# Fitting a nanobody to a KfrA domain

How does a binder grip a surface that mixes nonpolar side chains, exposed backbone and a positive charge? The first favor burial, while the others need polar partners to replace the water they lose. A site of helices and a loop poses this problem on our target, a KfrA N-terminal DNA-binding domain-containing protein from Roseateles.

Target sequence: MKPSKLRQLLAARTPAAPTPPPGPEQNARALIAAIDAGGIPLHPAKVNQIARELGLEVSRDDPVEATIARIRTRLAA

Starting nanobody: QLQLVESGGGLVQAGGSMRLSCAASRNFDRNGMGWHRQAPGKQRELVAKIIDGRTYYADSVKGRFTISRDNTKNTVYLQMNSLKVEDTAVYYCAAANDFGVEVYWGQGTQVTVSS

Predicted complex (target, then binder):
């Protein structure tokens, strides 16, 4: 599946519409950016929530580092 | 930007008590706060964290240390009782952003426990 056409259309220079709230990918990118800048994930539940909003199936028993790695992989796809 | 300032450190005899404070420079994100410590030659370790009123402690401090928050003063405390020489370290306060990642750090306060 090639979602890039849809993303391209959404990013097109459309006349002004209200800015939507941040989406799951924006939240995930913000999480990863904070970690890459040296931040320490304090809240495993928030990491899991972001992963689930990206469509990942995660368990409370999963190590938070593993869930972060899955988020990185999902964002790279 | 949130700034964190630790205070309350110093010299204390083993068996004694000490309370550390972490004051925020303005309203701060209450999605999570942690106290970390780093002894000379050791890696920094999490000592305690408080997230939505739930508390977590390292095994080495359970029953002796208590983390608490005063929402009216933008201040988090670490009450340390029954102090041991092994508790000697620089103690750092840290606060999490909206995504639960600790990105705000204080300067550190020295705690020295003498026998």
């Amino acid at each position: 599946m090639k979602p890039s056409k849809l993303r391209q259309l959404l990013a097109a220079r459309t006349p002004a519409a209200p800015t939507p709230p941040p989406g799951p990918e924006q939240n995930a990118r913000a999480l990863i950016a904070a970690i890459d800048a040296g931040g320490i994930p304090l809240h495993p539940a928030k990491v899991n929530q972001i992963a689930r909003e990206l469509g990942l199936e995660v368990s409370r028993d999963d190590p938070v580092e593993a869930t972060i790695a899955r988020i990185r992989t999902r964002l790279a796809a | 930007q949130l700034q964190l300032v630790e205070s309350g450190g110093g010299l204390v005899q083993a068996g004694g008590s000490m309370r550390l404070s972490c004051a925020a420079s303005r309203n701060f994100d209450r999605n999570g706060m942690g106290w970390h410590r780093q002894a000379p030659g050791k890696q920094r370790e999490l000592v305690a964290k408080i997230i939505d009123g739930r508390t977590y402690y390292a095994d080495s401090v359970k029953g002796r240390f208590t983390i608490s928050r005063d929402n009216t003063k933008n201040t988090v405390y670490l009450q340390m009782n029954s102090l041991k020489v092994e508790d000697t370290a620089v103690y750092y306060c840290a606060a999490a952003n909206d995504f639960g990642v600790e990105v705000y750090w204080g300067q550190g306060t020295q705690v020295t426990v003498s026998s």

All structures and outcomes here come from computation, not experiment. Residues are numbered sequentially along each chain, without an antibody numbering scheme. Each variant is built on and compared with the template, the best design so far.

## I51G and E102Y

The nanobody's Ile51, in CDR2, rests against target His43. Its Glu102, in CDR3, pairs backbones with target Ile40 and touches Leu42. What happens when one shrinks and the other turns aromatic?

Result: The variant ranks lower. It has no reliable docked position, so contacts cannot explain why.

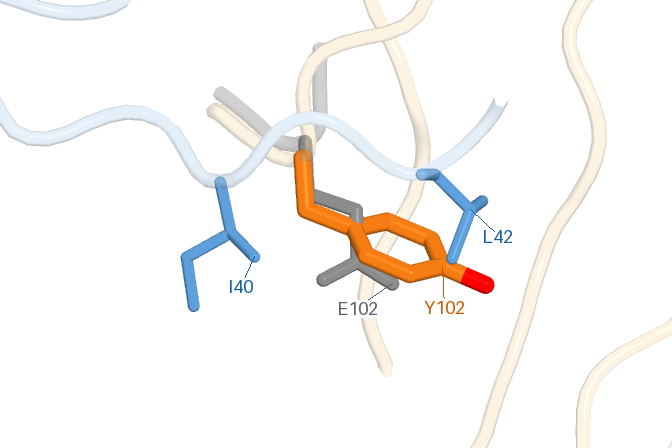
E102Y overlaid on the template's pose near target Ile40 and Leu42, with the old side chain gray, the new one orange and target residues blue. These views use one predicted model apiece and draw its polar contacts as dashes; the discussion ignores those that don't recur across predictions.

## F99N and V103H

In CDR3, Phe99 lies against target Asn27, Ala30, Leu31 and Ile50, while Val103 grazes Ala34 and Gly39. Do polar side chains suit these places?

Result: The calculation disfavors the pair and leaves its placement uncertain. Lost nonpolar contact may contribute.

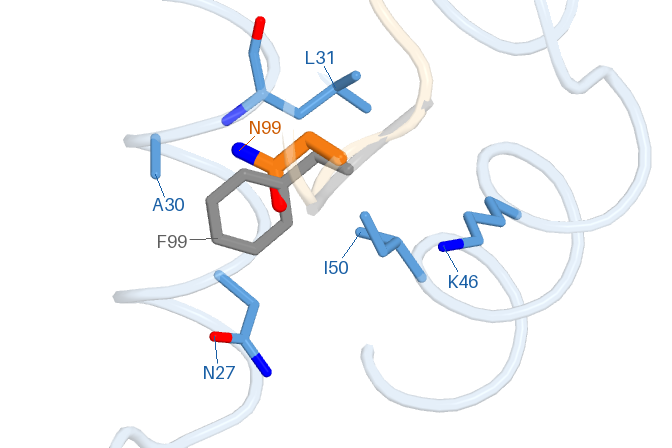
F99N overlaid on the template's pose, with target Asn27, Ala30, Leu31 and Ile50.

## N31E, A96G and E102D

Asn31 in CDR1 hydrogen-bonds to target Lys46. In CDR3, Ala96 has no steady partner and Glu102 lies along target Ile40 and Leu42. What does a new acid do alongside two shortened side chains?

Result: This variant scores below the template. No dependable pose shows whether the acid reaches the lysine.

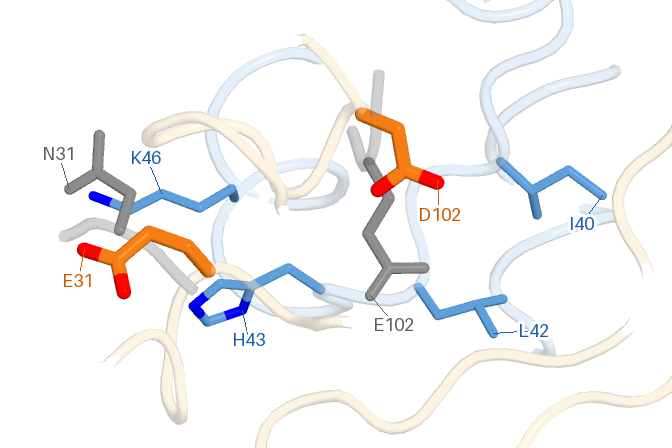
E102D and N31E with target Ile40, Leu42, His43 and Lys46.

## F99N

What if only Phe99 changes, giving up the ring that meets the target's helices?

Result: It is predicted to bind worse, with no settled pose. A small amide probably covers target Ala30, Leu31 and Ile50 poorly.

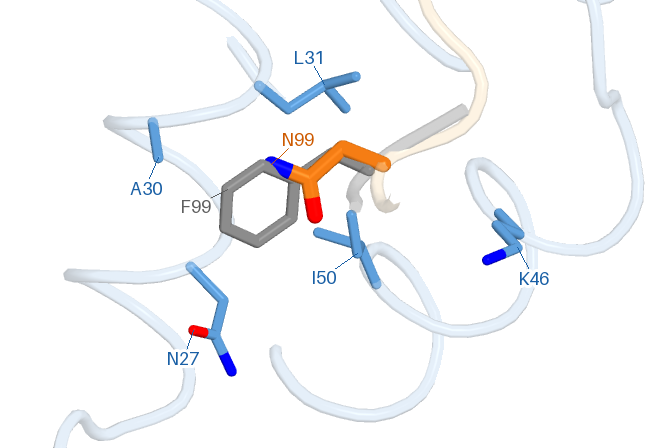
F99N with target Asn27, Ala30, Leu31 and Ile50.

## G32I and I51K

Gly32 in CDR1 makes no lasting contact, and Ile51 touches target His43. How do added bulk and a positive charge fare?

Result: Together they rank lower, and the geometry is unresolved. Either crowding or charge could be responsible.

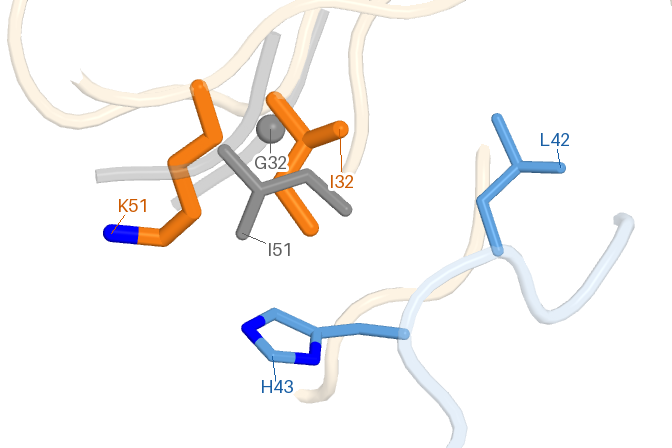
I51K and G32I with target Leu42 and His43.

## N31Q and G100S

Asn31 bonds to target Lys46, and Gly100 in CDR3 forms backbone hydrogen bonds with target Leu42 and His43. What follows when both grow a little?

Result: The variant is a poorer predicted binder. It cannot be placed reliably, and neither substitution can be singled out.

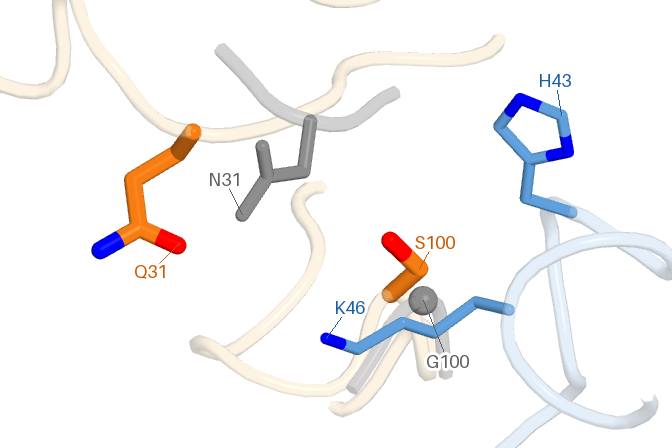
G100S and N31Q with target His43 and Lys46.

## N97W

Asn97 in CDR3 only brushes target Ala34. What does a large aromatic ring do here?

Result: Tryptophan is disfavored by the calculation. No clear pose emerges, though its bulk might disturb the loop.

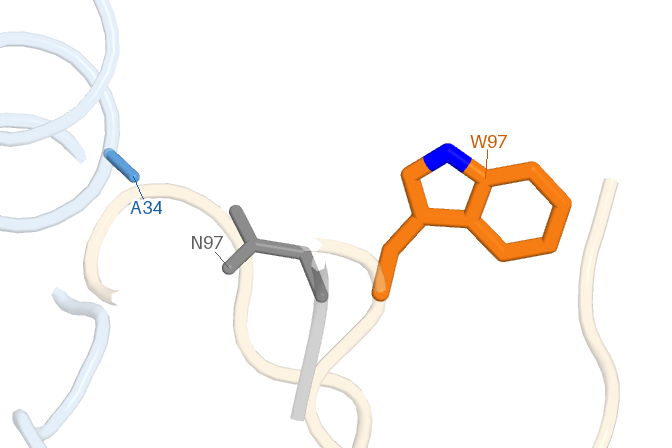
N97W overlaid on the template's pose beside target Ala34.

## N31Y, D98I and E102A

Asn31 and the backbone of CDR3's Asp98 both hydrogen-bond to target Lys46, and Glu102 meets Ile40 and Leu42. What if all three become more hydrophobic?

Result: The combination scores below the template. With its docking uncertain, the cause stays open.

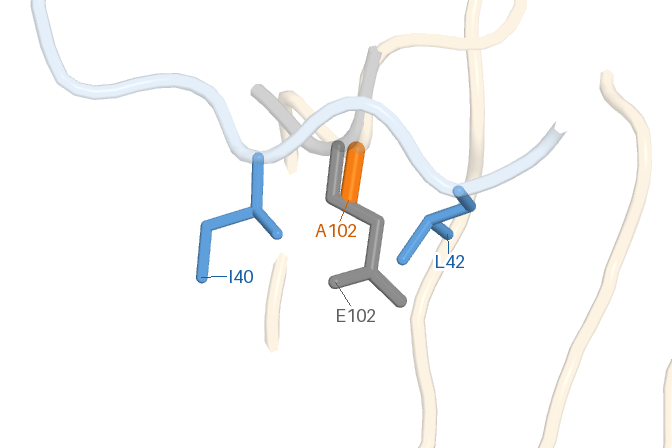
E102A with target Ile40 and Leu42.

## R30D and N31G

Arg30 in CDR1 has no steady contact, while Asn31 bonds to target Lys46. What comes of reversing the charge and removing the amide?

Result: The variant ranks higher and becomes the template. Asp30 forms a salt bridge with target Lys46, and Gly31 just skims His43 and Lys46. The charge pair plausibly outweighs the lost hydrogen bond.

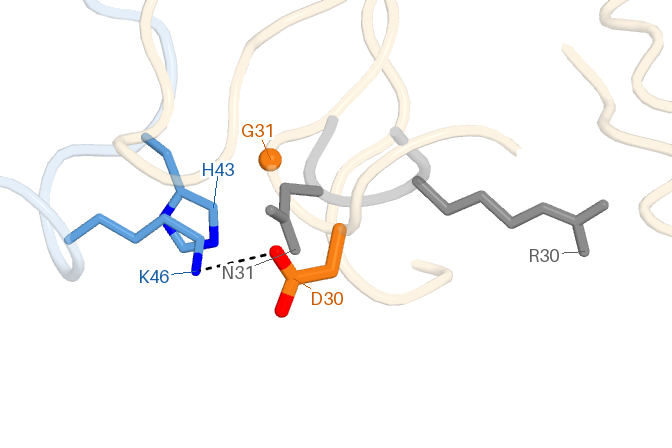
N31G and R30D with target His43 and Lys46.

## F99L and G100H

Phe99 now contacts target Asn27, Ala30 and Ile50, and Gly100 pairs with the backbone of Leu42 and His43. Can bulk shift from one position to the next?

Result: Predicted binding is far worse, with no trustworthy pose. Reduced packing and a crowded backbone are both possible causes.

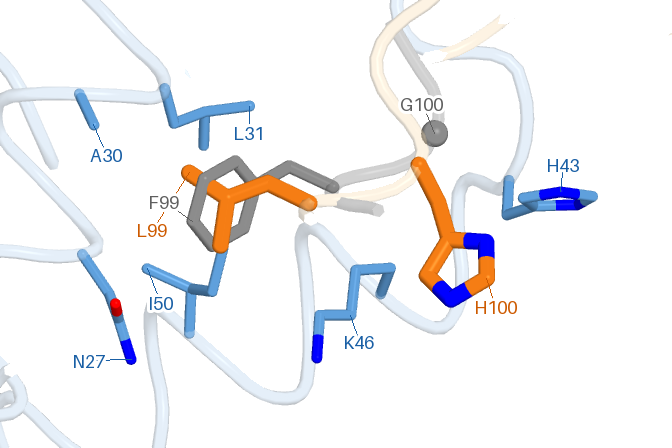
F99L and G100H with target Asn27, Ala30, His43 and Ile50.

## D30I and M33E

In CDR1, Asp30 pairs with target Lys46 and Met33 lightly touches Leu42. What if the acid moves to position 33, leaving isoleucine behind?

Result: This variant ranks far lower and has no defined placement. Isoleucine cannot make the salt bridge, and glutamate may be costly near a nonpolar residue.

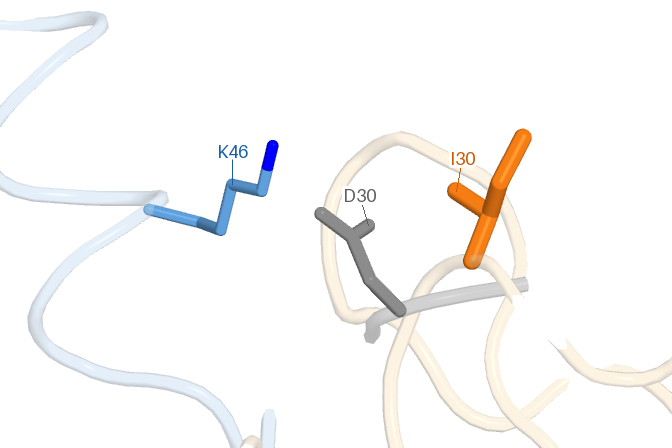
D30I with target Lys46.

## D98Q, G100K and E102F

These CDR3 residues all bond to the target through their backbones: Asp98 to Lys46, Gly100 to Leu42 and His43, and Glu102 to Ile40. How are larger side chains received?

Result: The calculation disfavors the trio. It yields no firm structure from which to read a cause.

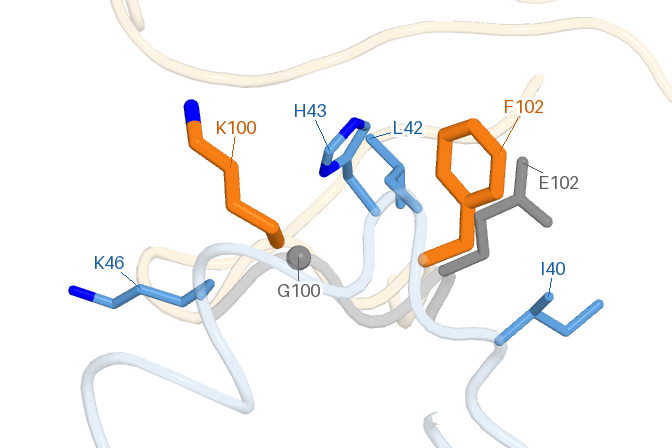
G100K and E102F with target Ile40, Leu42, His43 and Lys46.

## V101L

Val101 in CDR3 nestles among target Ala34, Ile35, Gly39 and Ile40. What difference does one more carbon make?

Result: Leucine scores far below valine, and the pose becomes uncertain. Both are hydrophobic, so the site probably selects for valine's compact, beta-branched shape.

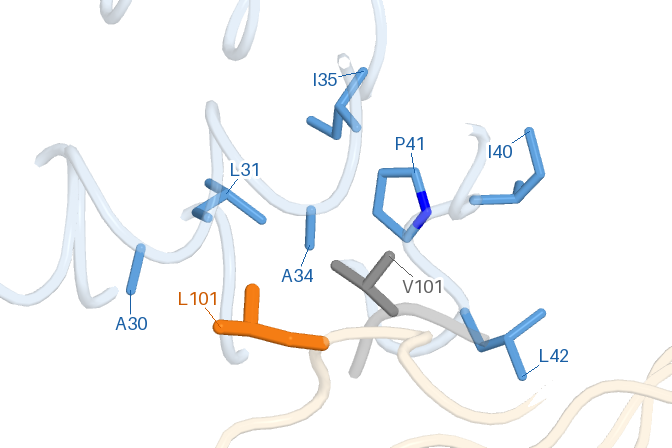
V101L with target Ala34, Ile35, Ile40 and their neighbors.

## D98S

Asp98 hydrogen-bonds to target Lys46 through its backbone. What happens when its acid gives way to a small hydroxyl?

Result: Serine is favored by the calculation and joins the template. The same backbone bond persists, so the contacts do not explain the gain, but that bond evidently needs no acidic side chain.

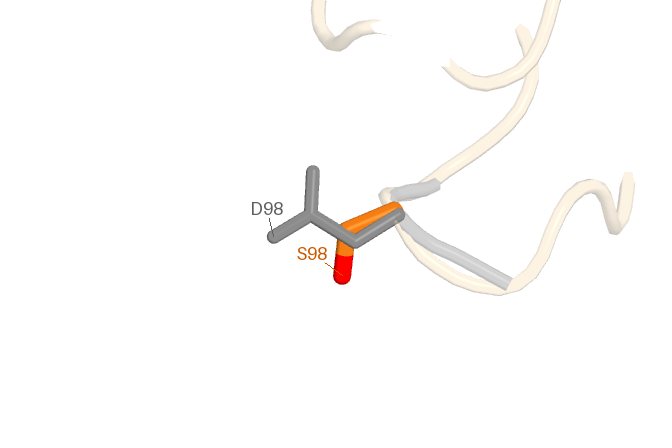
D98S, with no target residue close enough to be drawn.

## V103G

Val103 makes only glancing contact with target Ala34 and Gly39. What does removing its side chain do?

Result: The variant is a far poorer predicted binder, lacking a reliable pose. Such light contact hardly explains this; glycine may leave CDR3 too flexible.

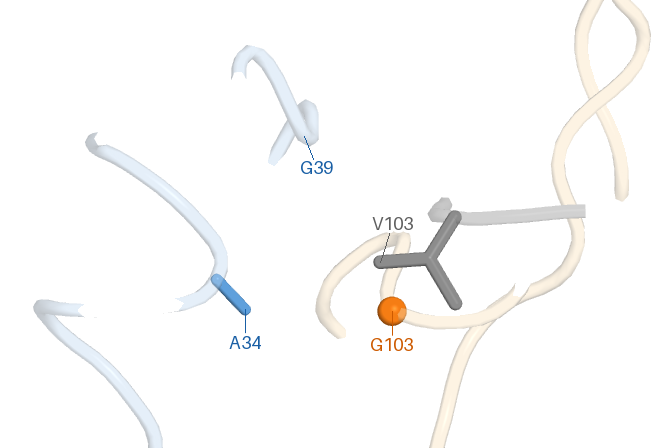
V103G with target Ala34 and Gly39.

## G100S

Gly100 pairs backbones with target Leu42 and His43. How does serine fare here on its own?

Result: It ranks far lower, with no convincing docked arrangement. The close backbone approach may require glycine's size or backbone angles, which also fits the variants carrying histidine or lysine here.

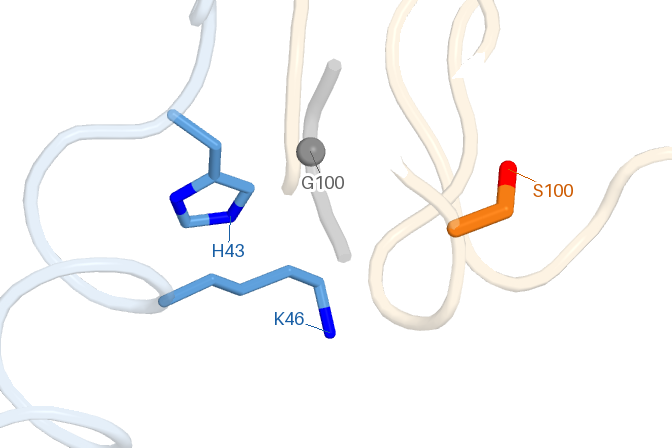
G100S overlaid on the template's pose near target His43 and Lys46.

## G31N

Gly31 grazes target Leu42, His43 and Lys46. What if the original asparagine returns, now beside the nanobody's Asp30?

Result: The reversion is predicted to bind worse. Asn31 regains its hydrogen bond to target Lys46, but the nanobody loses Asp30's salt bridge and a hydrogen bond from its Asp52 to target His43. Glycine may give neighboring side chains room to engage.

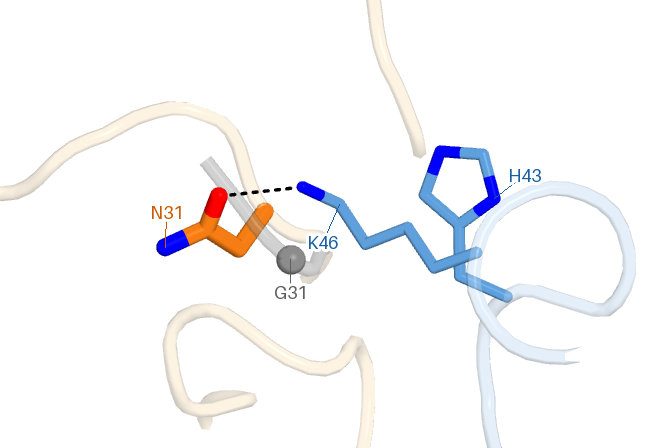
G31N with target His43 and Lys46.

## Y56D, F99Y and E102L

Tyr56 in CDR2 has no steady contact, Phe99 meets target Asn27, Ala30 and Ile50, and Glu102 lies on Ile40 and Leu42. What do an acid, a ring hydroxyl and a nonpolar side chain do together?

Result: The variant scores above the template and replaces it. Tyr99 hydrogen-bonds to target Asn27 and packs against it, Ala30, Leu31 and Ile50. Leu102 keeps glutamate's backbone bond and packing, and probably suits those nonpolar neighbors better. Asp56 finds no steady partner, and the nanobody's Asp30 salt bridge and Asp52 hydrogen bond disappear. No single substitution can take the credit.

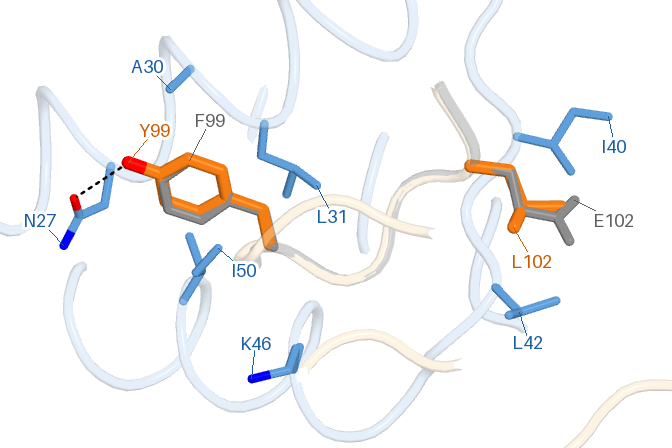
F99Y and E102L with target Asn27, Ala30, Leu31, Ile40, Leu42 and Ile50.

## M33A and G53E

Met33 brushes target Leu42, and Gly53 in CDR2 has no lasting contact. What follows from trimming the first and charging the second?

Result: This is a better predicted binder, and both substitutions are kept. Ala33 still brushes target Leu42 and Glu53 has no steady partner, but Asp30 recovers its salt bridge with target Lys46. The benefit may be indirect, through loop positioning.

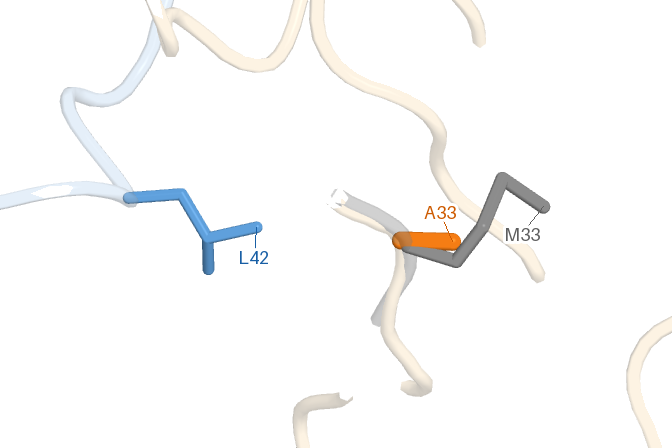
M33A near target Leu42, with the previous binder overlaid on the new pose.

## The resulting design

The best design carries R30D, N31G, M33A, G53E, Y56D, D98S, F99Y and E102L. It ranks far higher than the start, and its interface is predicted with confidence.

Final sequence: QLQLVESGGGLVQAGGSMRLSCAASRNFDDGGAGWHRQAPGKQRELVAKIIDERTDYADSVKGRFTISRDNTKNTVYLQMNSLKVEDTAVYYCAAANSYGVLVYWGQGTQVTVSS

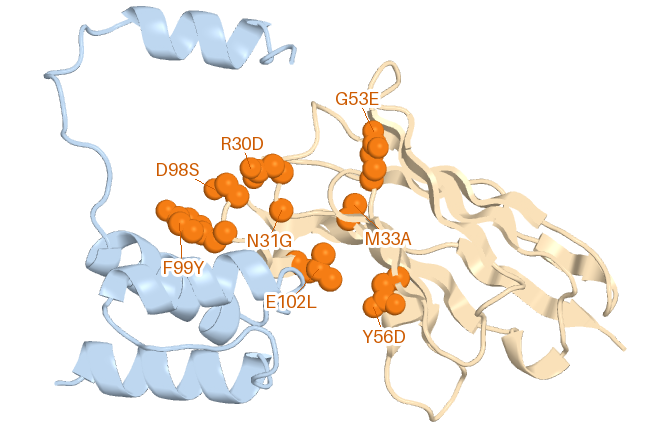
The whole final complex, with the target pale blue, the binder pale orange and side chains that differ from the start as orange spheres.

## What this target wants

The predictions favor a CDR3 that pairs its backbone with the target's loop, through Gly100 to target Leu42 and His43, and through position 102 to target Ile40. They favor glycine at 100, compact valine at 101 and an aromatic ring at 99, where tyrosine also bonds to target Asn27. Serine is preferred to aspartate at 98. Leucine fits at 102, though neither it nor Tyr99 is tested alone.

Around this core, the models favor Asp30 facing target Lys46, with glycine beside it at 31. The nanobody's Lys49 bonds to the backbone of target Leu42, its Ile51 covers Leu42 and His43, and its framework Trp105 rests on Ile40. Lys49 and Trp105 are never varied, so their preferences are unknown.

The predictions argue against a side chain at 100, leucine at 101, asparagine at 99, tryptophan at 97 and glycine at 103. Even a conservative substitution, or one at a position that hardly meets the target, can carry a large predicted cost.